Designing a nanobody against a YpoC-like domain

A lysine on one helix of the target offers a binder two things: a charged tip for hydrogen bonding and a long hydrocarbon stem to lean against. It belongs to a YpoC-like domain-containing protein from Bacillus benzoevorans, at a site that mixes charged and hydrophobic side chains across helices and a loop. All structures here are modeled, so every effect on binding is a prediction, not a measurement.

Target sequence: MMKEQRITFFLDEWEKVKDELHGRFSKREQNDVPELMKKGIALFYEMIFWCNKGSVEFSREELEQLDLKPINAVERLSFITSRPSNYHSYVQLTELFIELEKIFSKEQIMKKASKP

Starting nanobody: QVQLVESGGGLVQAGGSLRLSCAASGRTYSPYAMGWFRQAQGKEREFVATINWFRGSTYYTNSVKGRFTISRDDATNTVYLQMNSLKPEDTAIYYCAARNDVLFRGELRESEVDYWGQGTQVTVSS

In silico complex, binder last:
């Protein structure tokens, strides 16, 4: 399915950003952390809207209405965006990606199991 | 602590061109979106164009499509508005705008703008 191939694309891009962020925090080199976090946050928004609507165009109002999202995703994303240099924000963003992948995978399995 | 500094406004005859620029200073990283609004005498401020940082997507209000082009220089956090085929109806104060939160819609709403420039006058004479 084309939808699953595009999810792999977003996760591959996130893995590169995550590896760079991990390196920055491990070496205590935080100059680029806000810019890398902005990229990671934008990737997450693209992925979550793709999972729900098959489109990366969206608004913040639409985020609250999505069916497939991590618990408290709106509040967590708001907090992460306000503190992009914070290590806790990086950890939370990582958790959001993991949670979303699990939610999407479970949804795909359920759709396949219910197919006549 | 972000300052937006516009330049390039002025008086031009209909059919002419102007290029506006807006530099963002006082920031350590790029805004998620930068763009332009304009306000004609006696009217409400209206959206003109936006460029998004992440994918470089551009969006225009219908009345300027095909005539105006927005672009950016990431190294200097500067956005440009190339205005061609100017009409008297384009006469307005043009404001630079920036947003520090995610925006993936085509139009940047006025309520979503975090920083405004002071504006630069563009006057298009017949």
């Amino acid at each position: 399915m084309m939808k699953e191939q595009r999810i792999t694309f977003f996760l591959d891009e996130w893995e590169k950003v995550k590896d760079e962020l991990h390196g920055r925090f491990s070496k205590r080199e935080q100059n680029d952390v806000p810019e890398l976090m902005k990229k990671g946050i934008a990737l997450f928004y693209e992925m979550i809207f793709w999972c729900n609507k098959g489109s990366v165009e969206f608004s913040r109002e639409e985020l609250e209405q999505l069916d497939l999202k991590p618990i408290n995703a709106v509040e967590r994303l708001s907090f992460i965006t306000s503190r992009p240099s914070n290590y806790h924000s990086y950890v939370q963003l990582t958790e959001l990606f993991i949670e979303l992948e699990k939610i999407f995978s479970k949804e795909q399995i359920m759709k396949k199991a219910s197919k006549p | 602590q972000v300052q937006l500094v516009e330049s390039g406004g002025g008086l031009v005859q209909a059919g002419g061109s102007l290029r506006l620029s807006c530099a963002a200073s006082g920031r350590t990283y790029s805004p998620y979106a930068m763009g332009w609004f304009r306000q004609a005498q006696g009217k409400e401020r209206e959206f003109v164009a936006t460029i998004n940082w992440f994918r470089g997507s551009t969006y225009y209000t219908n009345s300027v499509k095909g005539r105006f082009t927005i672009s950016r220089d990431d190294a200097t956090n500067t956005v440009y508005l190339q205005m061609n085929s100017l009409k008297p109806e384009d006469t307005a104060i043009y404001y630079c705008a920036a947003r520090n939160d995610v925006l993936f819609r085509g139009e940047l709403r006025e309520s979503e703008v975090d920083y405004w420039g002071q504006g630069t006058q563009v006057t298009v004479s017949s």

Numbering is sequential along each chain and follows no antibody scheme. At the start, the nanobody's CDR1 loop meets that lysine, target Lys38. CDR2 lies by target Lys39, Ala42 and Glu46, while CDR3 reaches target Tyr45, Phe58 and Arg60. Each candidate is built from, and compared with, the parent sequence, meaning the best design so far. Mutations are always in the binder.

Candidate 1. My guess is that isoleucine in place of Arg55 greatly strengthens binding. This CDR2 arginine forms salt bridges with target Glu13 and Glu46, whereas isoleucine packs against target Ala42, Leu43 and Glu46. The pose shifts: binder Trp53 loses its packing, and binder Phe54 moves toward target Glu35 and Lys38. Covering a partly hydrophobic patch seems worth more than the charge pairs. Ile55 joins the parent sequence.

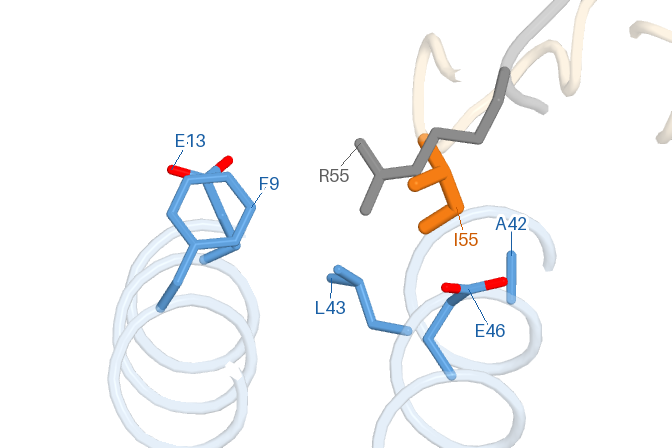
Isoleucine in place of Arg55 (old side chain gray, new orange), with target Glu13, Ala42, Leu43 and Glu46 in blue. Dashes in these pictures mark polar contacts in a single prediction; the text goes by what most predictions agree on, which may be fewer bonds.

Candidate 2. For tryptophan in place of Asn100, the model predicts severely impaired binding. The CDR3 asparagine hydrogen-bonds to target Lys38, and the variant has no reliable placement on the target. In this version of the loop, that bond may matter, or the large ring may not fit.

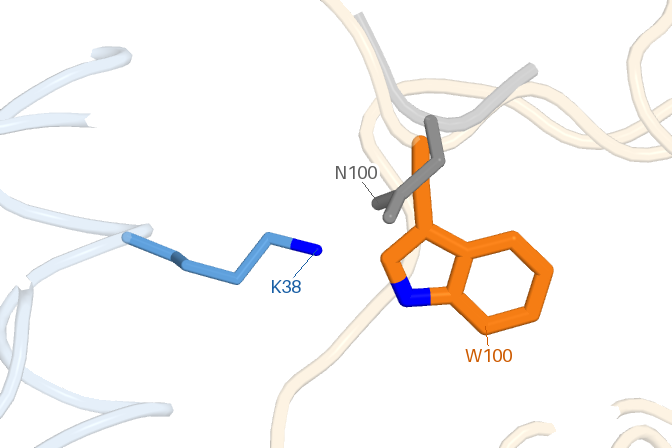
Tryptophan in place of Asn100, overlaid on the parent's pose beside target Lys38.

Candidate 3. With glycine in place of Arg105, the binder is likely much looser than the parent sequence. The CDR3 arginine rests against target Glu57, while glycine only grazes target residues 56 to 58. Binder Phe104 gains contacts, but binder Val102 leaves target Ile41 and binder Leu103 leaves target Tyr45, suggesting a costly rearrangement of the loop.

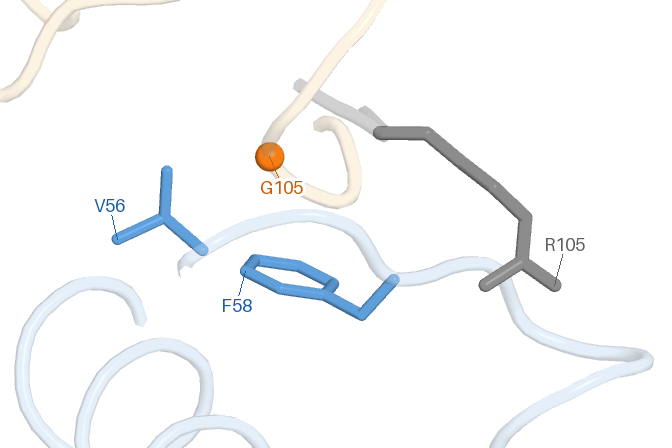
Glycine in place of Arg105 near target Val56 and Phe58, with the old binder overlaid on the new pose.

Candidate 4. I expect asparagine in place of Phe104 to weaken binding sharply. The phenylalanine has no consistent target contact, and asparagine just brushes target Phe58. Yet binder Asn100 loses its bond to target Lys38, and binder Leu103 comes off target Tyr45. The ring may help shape CDR3.

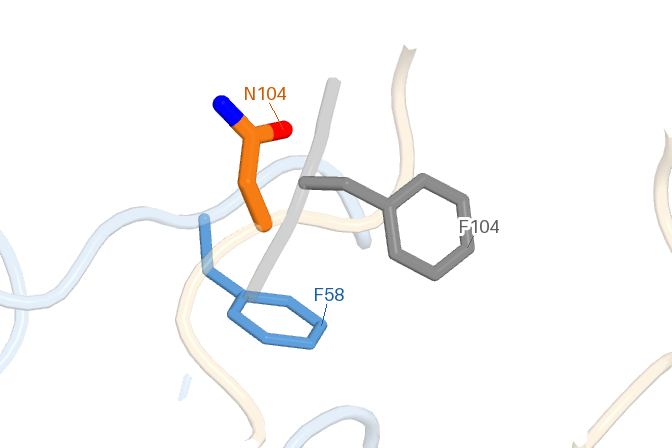
Asparagine in place of Phe104, beside target Phe58.

Candidate 5. For valine in place of Ile55, the model reports impaired binding. Both side chains touch target Ala42, Leu43 and Glu46, and binder Asn52 even gains a hydrogen bond to that glutamate. The contacts do not explain the loss, though valine, one carbon smaller, may fill the patch less well.

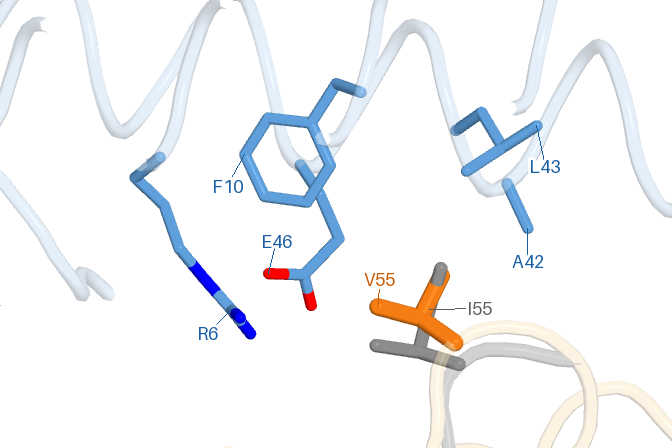
Valine in place of Ile55, with target Ala42, Leu43 and Glu46.

Candidate 6. Leucine in place of Asn100 is predicted to leave the binder far looser. Leucine is close to asparagine in size but cannot hydrogen-bond to target Lys38 through its side chain, and no dependable pose emerges. Together with candidate 2, this suggests that the present loop relies on the polar contact.

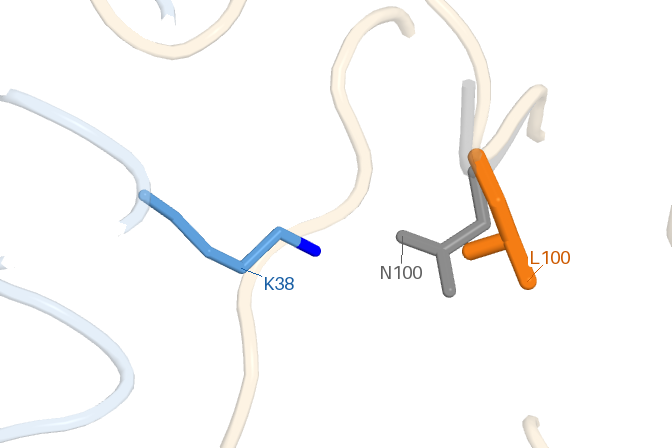
Leucine in place of Asn100, superimposed on the parent's pose at target Lys38.

Candidate 7. My guess is that lysine in place of Gly106 weakens binding. Glycine makes no lasting contact, while lysine adds a backbone hydrogen bond to target Glu57. However, binder Asn100, Val102 and Leu103 lose their holds on target Lys38, Ile41 and Tyr45, respectively. The new bond apparently cannot make up for them.

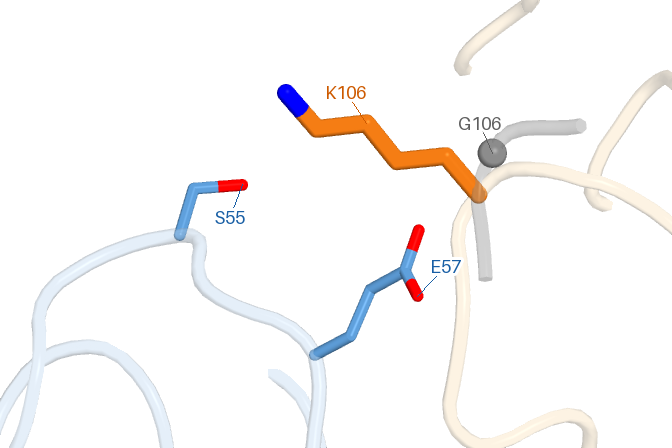
Lysine in place of Gly106, near target Ser55 and Glu57.

Candidate 8. The prediction for tyrosine in place of Arg105 is heavily impaired binding. Tyrosine lies against target Glu57 as arginine does, but without a complementary charge. Binder Val102 and Leu103 again slip off target Ile41 and Tyr45, so keeping the local contact does not seem enough to hold the loop.

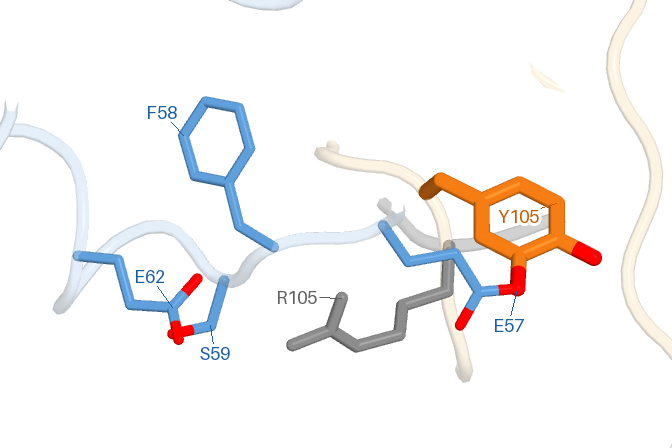
Tyrosine in place of Arg105, alongside target Glu57, Phe58, Ser59 and Glu62.

Candidate 9. With aspartate in place of Tyr32, binding is likely far looser. This CDR1 tyrosine packs on target Lys38 and Ala42, and without it the model finds no convincing complex. An acid near a lysine sounds attractive, but this position probably needs a broad surface against the lysine's stem.

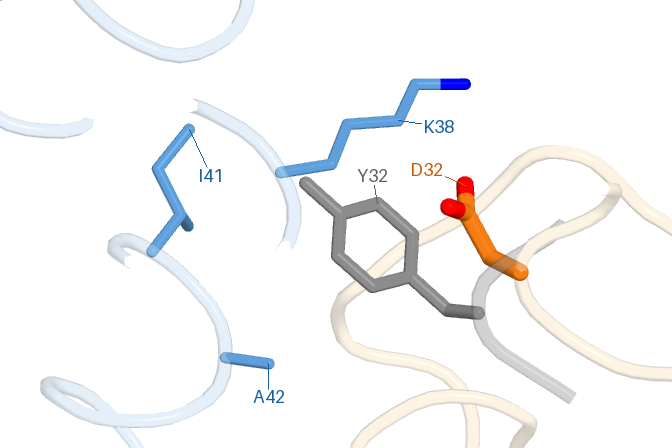
Aspartate in place of Tyr32, with target Lys38, Ile41 and Ala42.

Candidate 10. I expect leucine in place of Arg105 to weaken binding greatly. The contact with target Glu57 gives way to packing on target Tyr45 and Phe49, and the pose moves. Despite new polar contacts elsewhere, binder Tyr32 loses target Ala42 and binder Asn100 loses target Lys38. The hydrophobic side chain may draw the binder out of position.

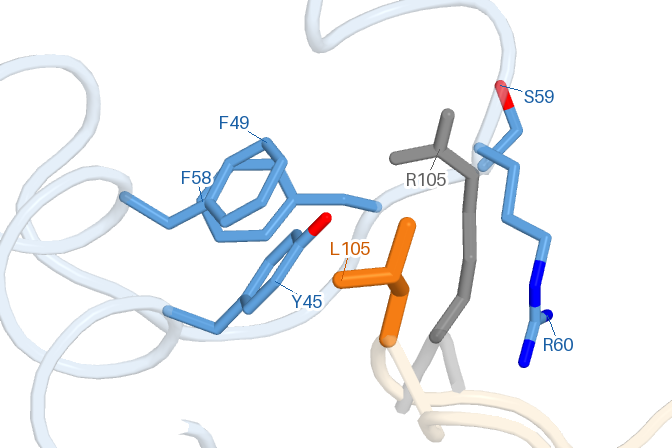
Leucine in place of Arg105 near target Tyr45 and Phe49, with the old binder superimposed on the new pose.

Candidate 11. For tyrosine in place of Pro31, alanine in place of Phe54 and phenylalanine in place of Leu103 together, the model predicts severely impaired binding. In the parent, Pro31 skims target Lys38, Phe54 covers target Glu35, Lys38 and Lys39, and Leu103 meets target Tyr45 and Arg60. The variant has no trustworthy pose, and this candidate alone cannot say which mutation is responsible.

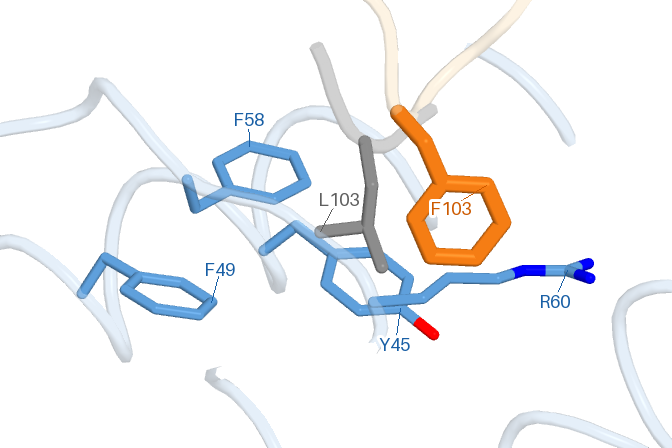
Phenylalanine in place of Leu103, with target Tyr45, Phe49, Phe58 and Arg60.

Candidate 12. Alanine in place of Phe54, on its own, likely makes the binder much looser. A methyl group cannot replace a ring lying across target Glu35, Lys38 and Lys39, and again no reliable complex emerges. This mutation could account for candidate 11, leaving the effects of the other two unknown.

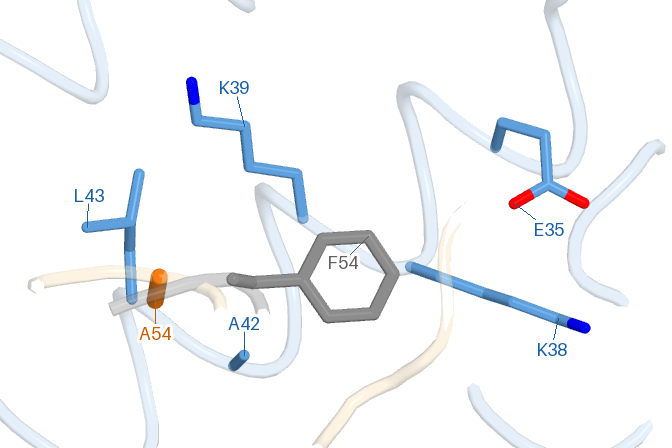
Alanine in place of Phe54, facing target Glu35, Lys38 and Lys39.

Candidate 13. My guess is that proline in place of Leu103, glycine in place of Arg105 and glutamine in place of Glu107 together strengthen binding. Leucine packs on target Tyr45 and Arg60. Proline nestles against target Ile41, Tyr45 and Thr81 and makes a backbone-to-backbone hydrogen bond with target Arg60. Gly105 trades the contact with target Glu57 for a similar bond with target Phe58, while neither residue at 107 has a steady contact. Binder Asn100 now bonds to target Lys38 through backbone.

Gly105 alone fares badly in candidate 3, so its company matters. Perhaps rigid proline and flexible glycine let the two backbones pair, but no single mutation can take the credit. All three enter the parent sequence.

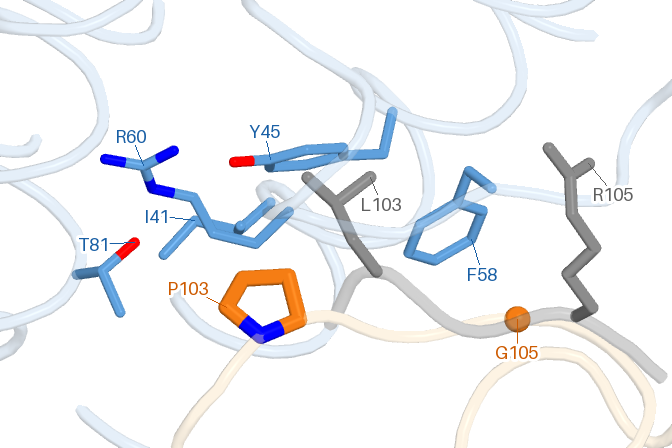
Proline in place of Leu103 and glycine in place of Arg105, with target Ile41, Tyr45, Phe58, Arg60 and Thr81, and the old binder overlaid on the new pose.

Candidate 14. For leucine in place of Tyr29, the model reports essentially unaltered binding. The CDR1 tyrosine packs on target Pro34, and leucine adds target Glu35 and Lys38 without evident benefit. Either side chain seems adequate, and the parent keeps Tyr29.

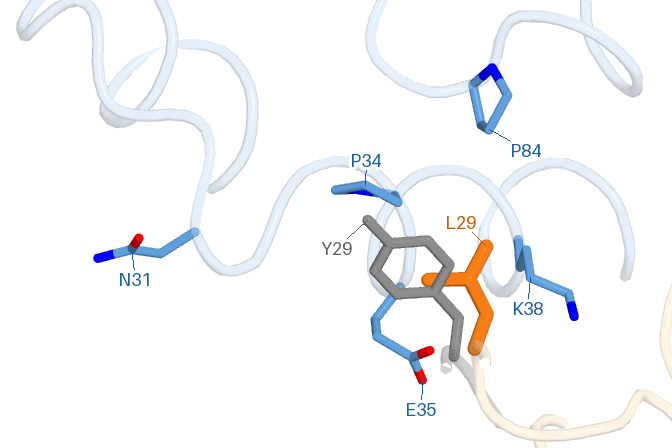
Leucine in place of Tyr29, beside target Pro34, Glu35 and Lys38.

Candidate 15. With tryptophan in place of Asn100, the binder is likely tighter than the parent sequence. Both residues make a backbone hydrogen bond with target Lys38, so the contacts do not explain the gain. The contrast with candidate 2 suggests that the remodeled CDR3 no longer needs the asparagine side chain. Trp100 is carried forward.

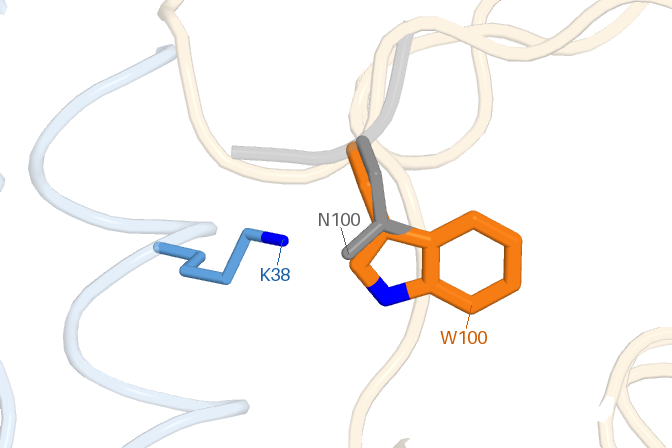
Tryptophan in place of Asn100, next to target Lys38.

Candidate 16. I expect glycine in place of Phe104 to weaken binding sharply. The ring now packs on target Ser59, whereas glycine only skirts target Tyr45 and Phe58. The pose shifts, breaking the salt bridge between binder Arg99 and target Glu61. As in candidate 4, the ring appears to support contacts beyond its own.

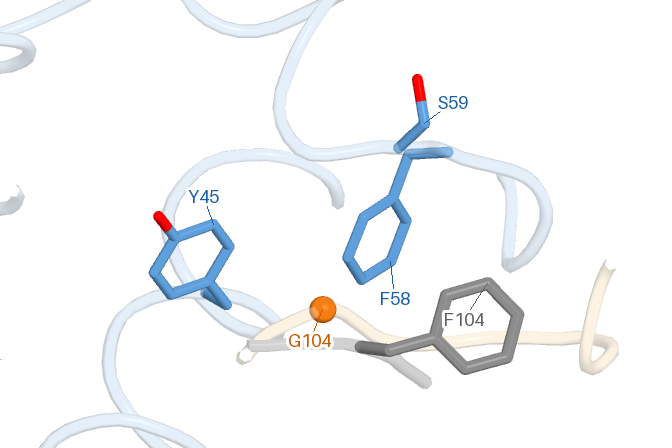
Glycine in place of Phe104, with target Tyr45, Phe58 and Ser59.

The best design is candidate 15, carrying Ile55, Trp100, Pro103, Gly105 and Gln107. It is predicted to bind far better than the starting nanobody, with a confidently modeled interface.

Final sequence: QVQLVESGGGLVQAGGSLRLSCAASGRTYSPYAMGWFRQAQGKEREFVATINWFIGSTYYTNSVKGRFTISRDDATNTVYLQMNSLKPEDTAIYYCAARWDVPFGGQLRESEVDYWGQGTQVTVSS

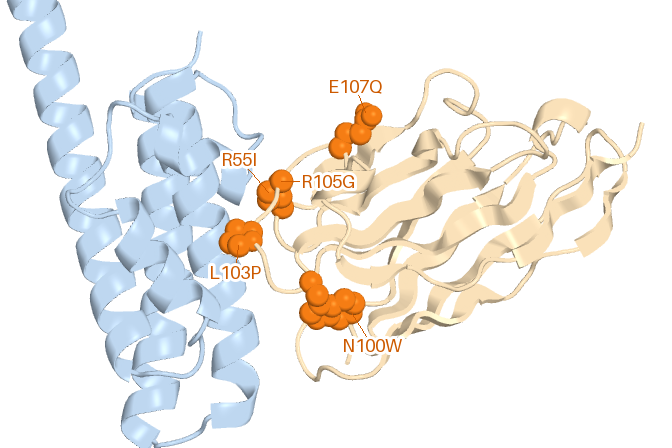
The final complex, with the target pale blue, the binder pale orange and side chains that differ from the start as orange spheres.

The predictions favor a binder that surrounds target Lys38, with aromatic rings at binder positions 32 and 54 and backbone hydrogen bonds involving Ser30 and Trp100. Position 29 accepts tyrosine or leucine. Near target Glu46, position 55 prefers hydrophobic isoleucine to charged arginine or smaller valine.

In CDR3, they favor pairing with the backbone of target Phe58 and Arg60. That comes with binder Pro103 packed against target Ile41, Tyr45 and Thr81, phenylalanine at 104 and glycine at 105, while binder Arg99 pairs with target Glu61. They argue against swapping the rings at 32, 54 or 104 for small or polar residues, and against changing Arg105 or Asn100 alone in the original loop. Gly105 and Trp100 are favored only in the remodeled CDR3.